Scientist: How does an 80-residue helical minibinder grip a surface where greasy and aromatic side chains lie among charged ones? The target is an OB-fold nucleic acid binding domain-containing protein from Clavibacter.

Target sequence: SYFTPNMYAYNLSFAGQQFNYSAAELDILQMEVTDHVLESYRPMLDELGVIPASQLLEVRSGSEVVVAGIRIATQTPPMRSGKRVVFISLDDGTGCSDSTFFDEAQQKAGPMLFGTRLLVIRGRTRRTGERGVSIQAEDAWDLKEMWARWQDARRQGDAAGGPDGIDDAAQVA

Starting binder: PSIEEMKEAIVFELLKILYPLRQESATLRHTKILLYWMLEDAKGKDKEKVREMIEANEKAMEKVAKEIKEIRELKKLVES

This is the structural model for those sequences.
């Protein structure tokens, strides 16, 4: 079928895996010892309307949501149809969100989809069975780049003192 | 090292154990999504087999969730 996964190839790609932490991963883990890494970005995340992963089941299925977090898993299962699916899971300190990227969303996100540790993802919720929820992704952004632009917009707005300044981070999508 | 530095070191070790478990949990949830897609396409006896795979996957998810909960409780105890 169109989306039937090759379960043997999928399972074999994870067999025997050992975790070797990169320096960047260890730095993020060390920061999490005292606080979750997202807390440094809280003012922007609140303005964007990011919801906690723990609240995703409470949102009506099919709703537009924005989530953010540290990438803890990325999967690209081999599909018999040849269509590419990318799964990304983010941890935000309250739980994990699971997002699915089909071709169009993959193209919009580009190379950052695989190379960036901190992400913001926008999409629509979908139920998975009785108690599961995932996000069909529409967009993804590098959280640190978003933060830099958000900070620049605020500094320019503060310096200009006017309402006709630069759009906030929500416009950079 | 201070008591607080020792607590932070223990929490760091717990986080190193926790992250692979969270990754396994995420992989199982991704598998669940795939299995439900297979269920939509499956016919006859194949539907029953896919339901068995879903059940096995759910049991694996429950096992990992329990392990994660235990590590999180230890982390909270150390931090208190």
């Amino acid at each position: 079928s169109y989306f039937t996964p090759n379960m043997y190839a999928y399972n074999l790609s994870f067999a025997g895996q050992q975790f070797n932490y990169s320096a960047a991963e260890l730095d993020i883990l060390q920061m999490e010892v005292t606080d979750h890494v997202l807390e440094s970005y809280r003012p922007m995340l609140d303005e964007l309307g990011v919801i906690p992963a723990s609240q995703l089941l409470e949102v009506r299925s099919g709703s537009e949501v924005v989530v953010a977090g540290i990438r803890i898993a990325t999967q690209t299962p081999p599909m018999r149809s040849g269509k590419r699916v990318v799964f990304i899971s983010l941890d935000d300190g309250t739980g994990c969100s699971d997002s699915t990227f089909f071709d169009e969303a993959q193209q919009k996100a580009g190379p950052m989809l695989f190379g960036t540790r901190l992400l913001v993802i926008r999409g629509r919720t979908r139920r998975t069975g009785e108690r599961g929820v995932s996000i069909q992704a529409e967009d993804a952004w590098d959280l640190k780049e978003m933060w830099a632009r958000w900070q620049d917009a605020r500094r320019q707005g503060d310096a200009a003192g006017g309402p006709d300044g630069i759009d906030d981070a929500a416009q950079v999508a | 090292p201070s008591i607080e530095e020792m607590k932070e070191a223990i929490v760091f070790e717990l986080l190193k154990i926790l992250y692979p478990l969270r990754q396994e949990s995420a992989t199982l949830r991704h598998t669940k999504i795939l299995l439900y897609w297979m269920l939509e396409d499956a016919k006859g006896k194949d539907k029953e087999k896919v339901r068995e795979m879903i059940e096995a996957n759910e049991k694996a998810m429950e096992k990992v969730a329990k392990e994660i909960k235990e590590i999180r409780e230890l982390k909270k105890l150390v931090e208190s």

Colleague: Initially, it lays its first helix across the target's strands, helices and loops. All the structures and outcomes we discuss are computed, not measured.

Scientist: How does the mutant with binder edits L15→S, K16→S, T27→S and I33→R fare against the starting sequence?

Colleague: It is predicted to fare far worse. S15 loses leucine's contact with target V33, S16 loses a backbone hydrogen bond to target Y21, and the binder shifts. R33 gains a salt bridge with target D98, which apparently cannot compensate.

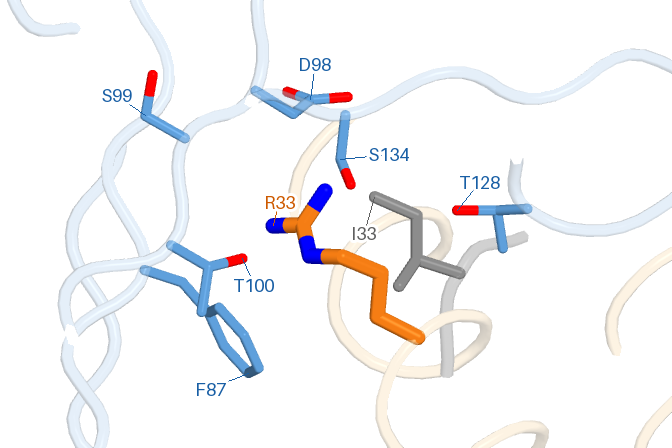
I33→R near target F87, D98 and T100, with the old side chain gray, the new one orange and target residues blue. These views use one predicted model apiece and draw its polar contacts as dashes; the description keeps to bonds found in a majority of the models.

Scientist: If I skip L15→M with T31→F, do I miss a better binder?

Colleague: No, predicted binding declines. M15 keeps target E32 but loses V33, while F31 gives up threonine's contact with target M7 and finds no steady replacement. The binder moves, so these larger side chains may fit poorly.

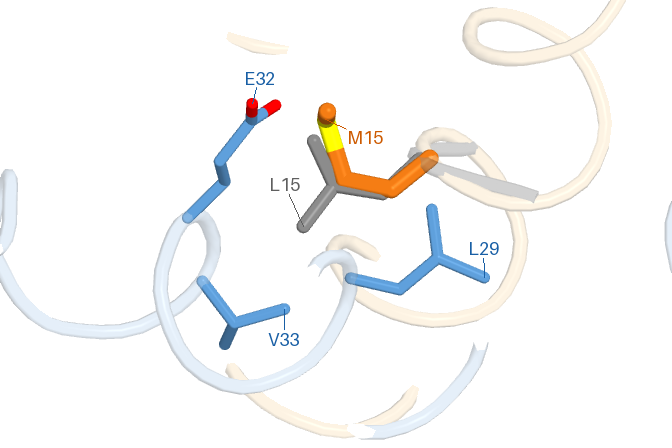
L15→M near target L29, E32 and V33, with the old binder laid onto the new pose.

Scientist: Does F12→L with A26→I bind more tightly than the parent sequence?

Colleague: No, predicted binding is essentially unchanged. In a shifted pose, L12 leaves target L29, Q30 and V33, while I26 reaches target I72 and A73. The loss and gain may cancel.

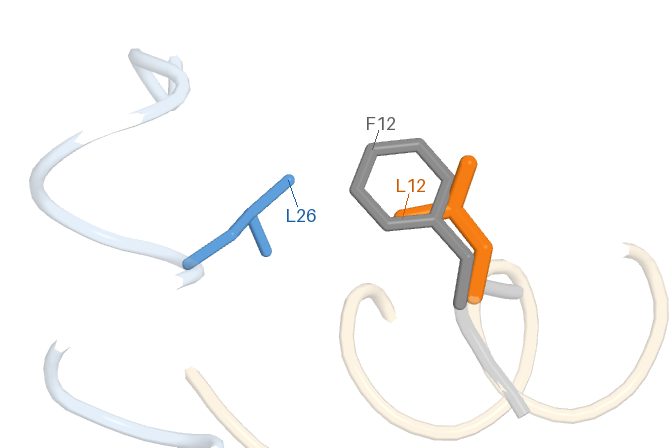
F12→L near target L26, with the old binder laid onto the new pose.

Scientist: Does R22→M with E79→R help or hurt?

Colleague: It helps in the prediction, and becomes the parent sequence. M22 still lies against target I72 and D91, although arginine's salt bridges to target E32 and D91 disappear. On the second helix, R79 hydrogen-bonds to the target backbone at E32 and V33, which glutamate hardly reached. Either edit could be responsible.

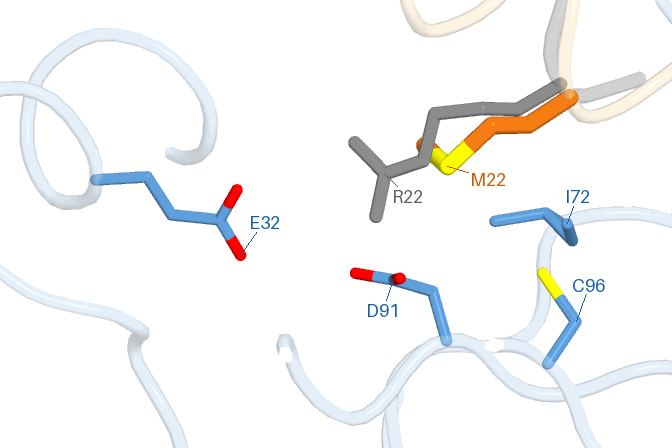
R22→M among target E32, I72, D91 and C96.

Scientist: Is complex formation favoured or disfavoured by P20→N, Q23→W, H30→M and I33→Y?

Colleague: Disfavoured, the model predicts. N20 loosens from target Y21, and Y33 still meets target F87. W23 and M30 find nonpolar contacts but lose hydrogen bonds to the target's I72 backbone and S89, respectively. Those polar partners may matter more than extra bulk.

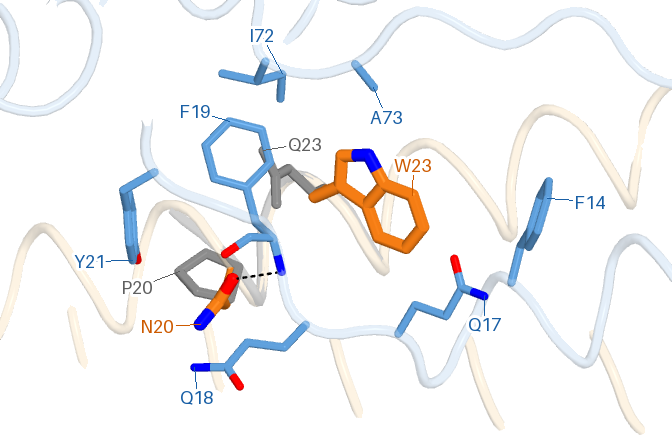
Q23→W and P20→N near target F19, Y21, I72 and A73.

Scientist: Do F12→N, Q23→Y and A26→M weaken or strengthen the association?

Colleague: They are predicted to weaken it. The binder shifts, and N12 leaves the target patch around V33. M26 settles against target I72, A73 and C96, but Y23 loses the I72 backbone bond. That bond has now vanished in two weaker mutants, which suggests it matters.

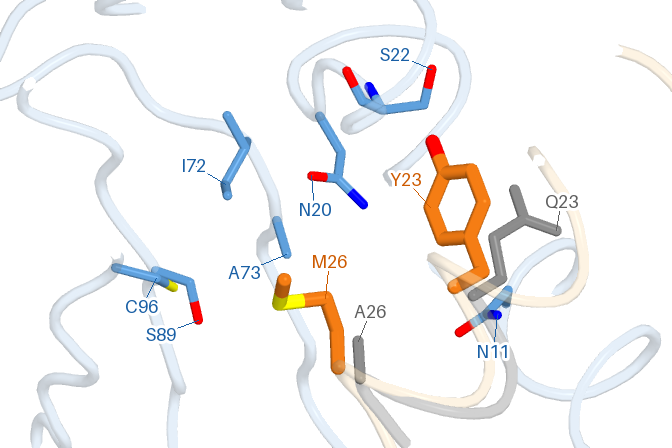
Q23→Y and A26→M near target I72, A73 and C96, with the old binder laid onto the new pose.

Scientist: How does F12→L with W37→F compare with the parent sequence?

Colleague: It is expected to fare about equally. This time L12 keeps all three of phenylalanine's partners. F37 retains target F102 and trades M79, V85, F87 and T100 for F3 and R126, so a smaller ring seems tolerable.

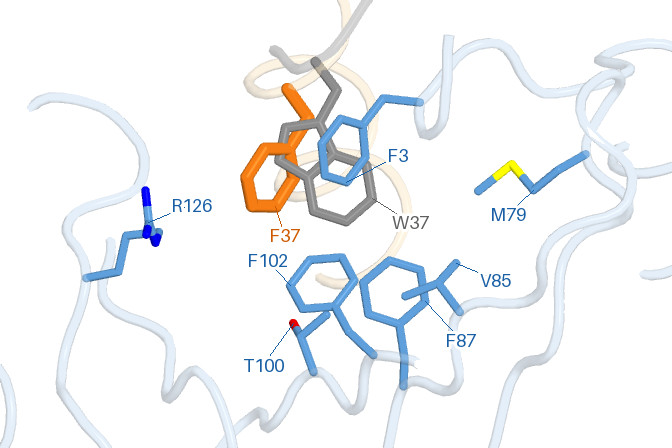
W37→F near target F3, F87, F102 and R126.

Scientist: Would leaving out L34→M, E62→D and R72→K mean missing a better binder?

Colleague: Yes, predicted binding improves, and this becomes the parent sequence. Flexible M34 keeps target P77 and F87 while exchanging P5, Y10 and M79 for F3 and M7. Binder D62 and E58 both gain salt bridges with target R131, although K72 loses arginine's bridge to target D91. Repacking and charge pairing could each contribute.

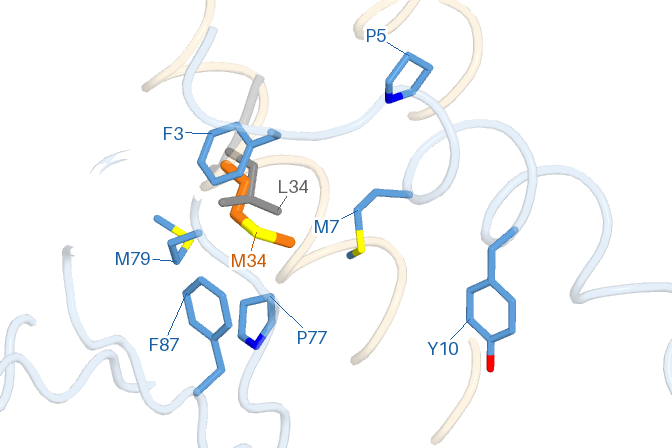
L34→M among target F3, M7, P77 and F87.

Scientist: Does I33→S with A56→I bind more tightly?

Colleague: No, predicted binding is weaker. S33 only grazes target F87 and S134, where isoleucine fitted closely, and binder W37 loses several partners. Position 56 scarcely reaches the target either way, so the small polar serine is the likelier cause.

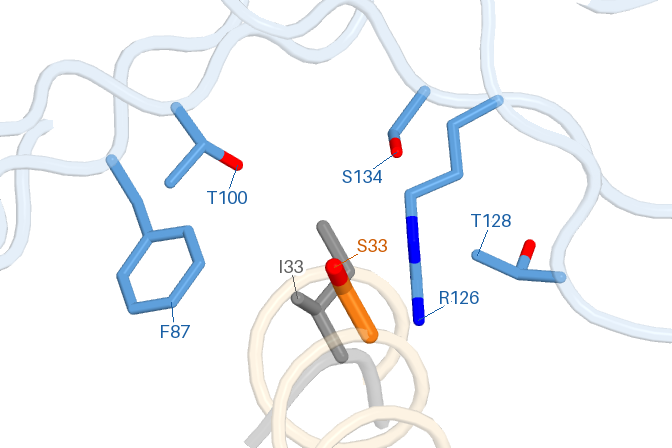
I33→S near target F87, T100 and S134.

Scientist: Does E24→D with R79→K help or hurt?

Colleague: Neither, by prediction. D24 moves from target F14 to A15. K79 keeps backbone bonds to target V33 and T34 but loses the one to E32. Both edits preserve charge and much of the local contact, which may explain the tie.

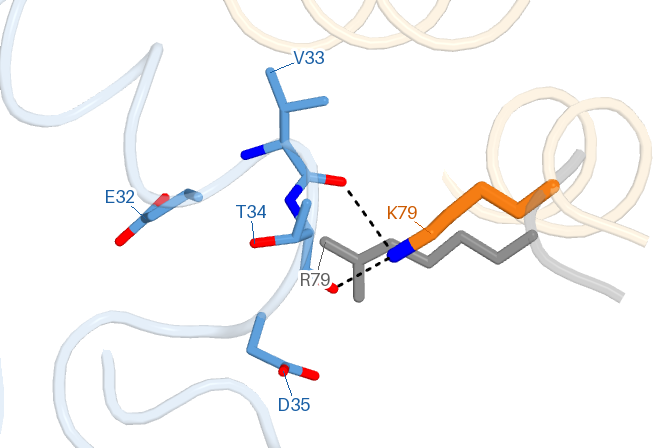
R79→K beside target E32, V33 and T34.

Scientist: Do L15→I, T27→V, R29→Y and K72→Q favour or disfavour the complex?

Colleague: They strongly disfavour it in the prediction. I15 keeps leucine's partners, and position 72 had little contact to lose. V27 trades a hydrogen bond with target Q75 for nonpolar contacts. Y29 bonds to the target's V133 backbone but loses the salt bridge to D98, while binder H30 loses its bond to target S89. Disrupting that polar cluster plausibly contributes.

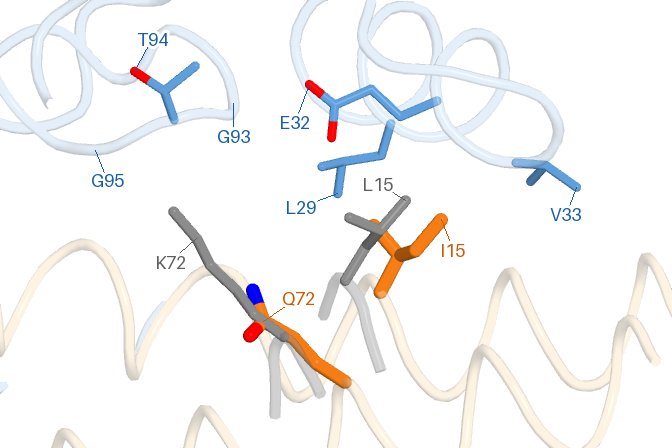
L15→I and K72→Q, with target L29, E32, V33, G93 and G95.

Scientist: Do E8→F, E58→N and K72→D weaken or strengthen the association?

Colleague: The prediction is that they do neither. F8 adds target Q30 to its V33 contact, N58 loses the bridge to target R131, and D72 has no steady partner. Either these changes offset each other or each matters little.

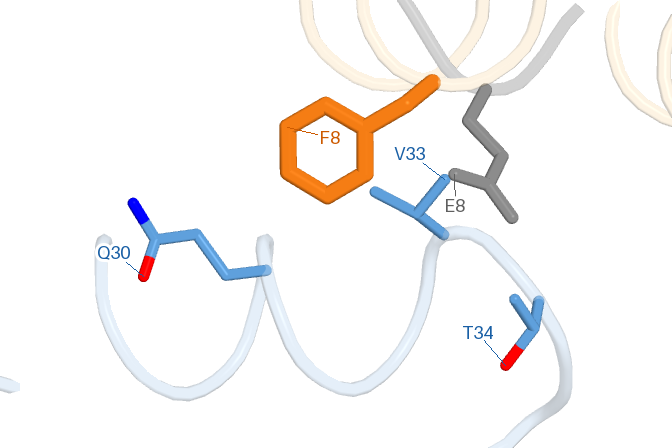
E8→F near target Q30, V33 and T34.

Scientist: How do Y36→L, D41→E and E52→R fare?

Colleague: About as well as the parent sequence, computationally. L36 keeps target T128 but loses G129, while positions 41 and 52 remain peripheral. Tyrosine's ring seems dispensable here.

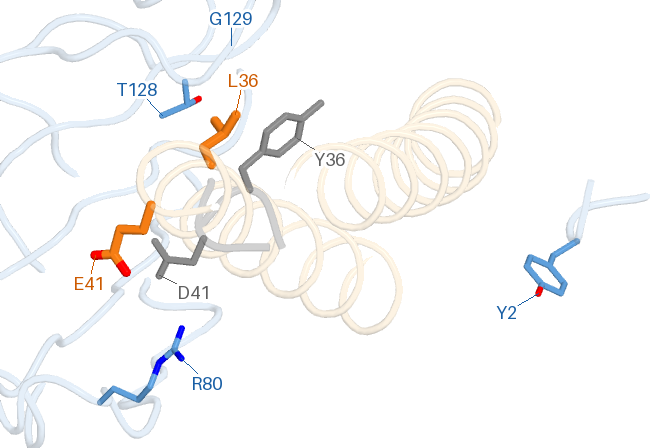
Y36→L and D41→E, with target Y2, R80, T128 and G129.

Scientist: If I pass over E8→A, T27→A, K32→S and E67→K, do I miss a better binder?

Colleague: Yes, it is predicted to bind better and becomes the parent sequence. A27 gives up the bond to target Q75 and nestles against F14 and A15, while binder T31 and L35 gain target Y8. A8 loosens from target V33, S32 releases target T128, and K67 has no steady partner. Smaller side chains may let the helix seat better, but no edit is isolated.

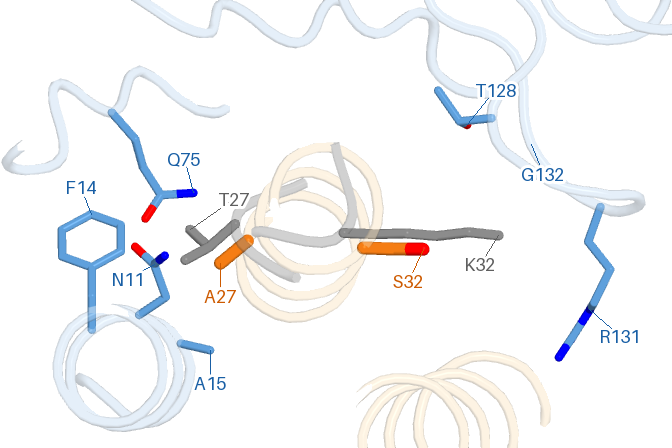
T27→A and K32→S, with target F14, A15, Q75 and T128.

Scientist: Does the mutant with F12→L, E58→N and R79→E bind more tightly?

Colleague: No, modelled binding is essentially unchanged. L12 preserves phenylalanine's contacts, and N58 again loses the bridge to target R131. Binder R79 now only brushes the target, which may explain why reversing its charge is tolerated.

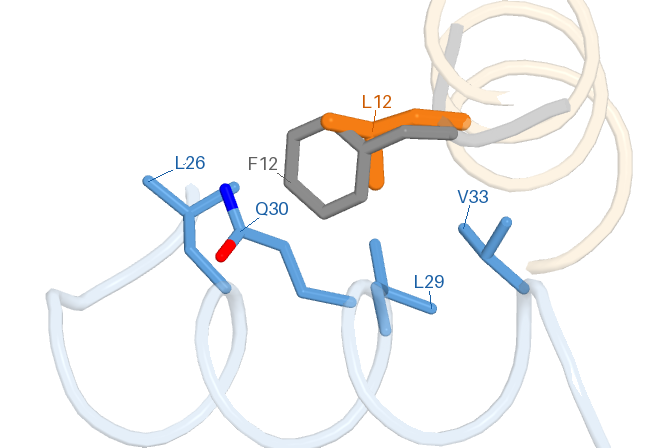
F12→L near target L26, L29, Q30 and V33.

Scientist: Which design comes out best overall?

Colleague: The one carrying E8→A, R22→M, T27→A, K32→S, L34→M, E62→D, E67→K, R72→K and E79→R. It is predicted to bind far better than the start, with a confidently modelled interface.

Final binder: PSIEEMKAAIVFELLKILYPLMQESAALRHTSIMLYWMLEDAKGKDKEKVREMIEANEKAMDKVAKKIKEIKELKKLVRS

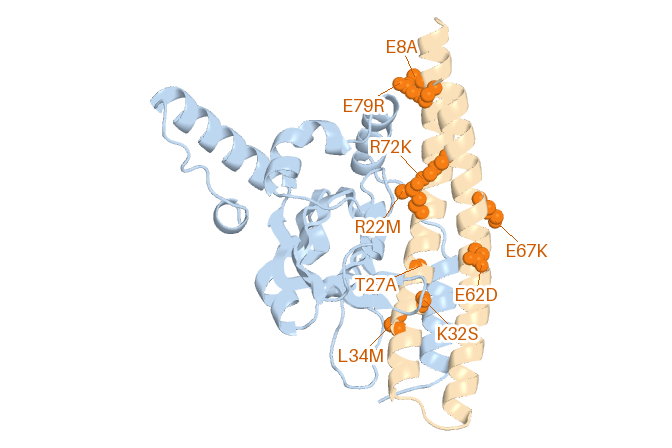
The whole final complex, with the target pale blue, the binder pale orange and side chains that differ from the start as orange spheres.

Scientist: So what does this target want from a binder?

Colleague: The predictions favour a first helix with two hydrophobic groups. Binder V11, F12 and L15 cover the patch around target V33, while I33, M34 and W37 surround target F87. Leucine at 12 and phenylalanine at 37 appear acceptable.

Between those groups, they favour specific polar partners: binder Q23 for the target's I72 backbone, R29 for its D98, and H30 for its Q75 and S89. The best design also has methionine at 22, small residues at 27 and 32, and acids facing target R131, though E58 seems replaceable.

Avoid aromatics at binder positions 23, 29 and 31, and be wary of replacing L15, H30 or I33. Such edits appear only in mutants predicted to bind more weakly, but always alongside others, so their individual costs remain inferences.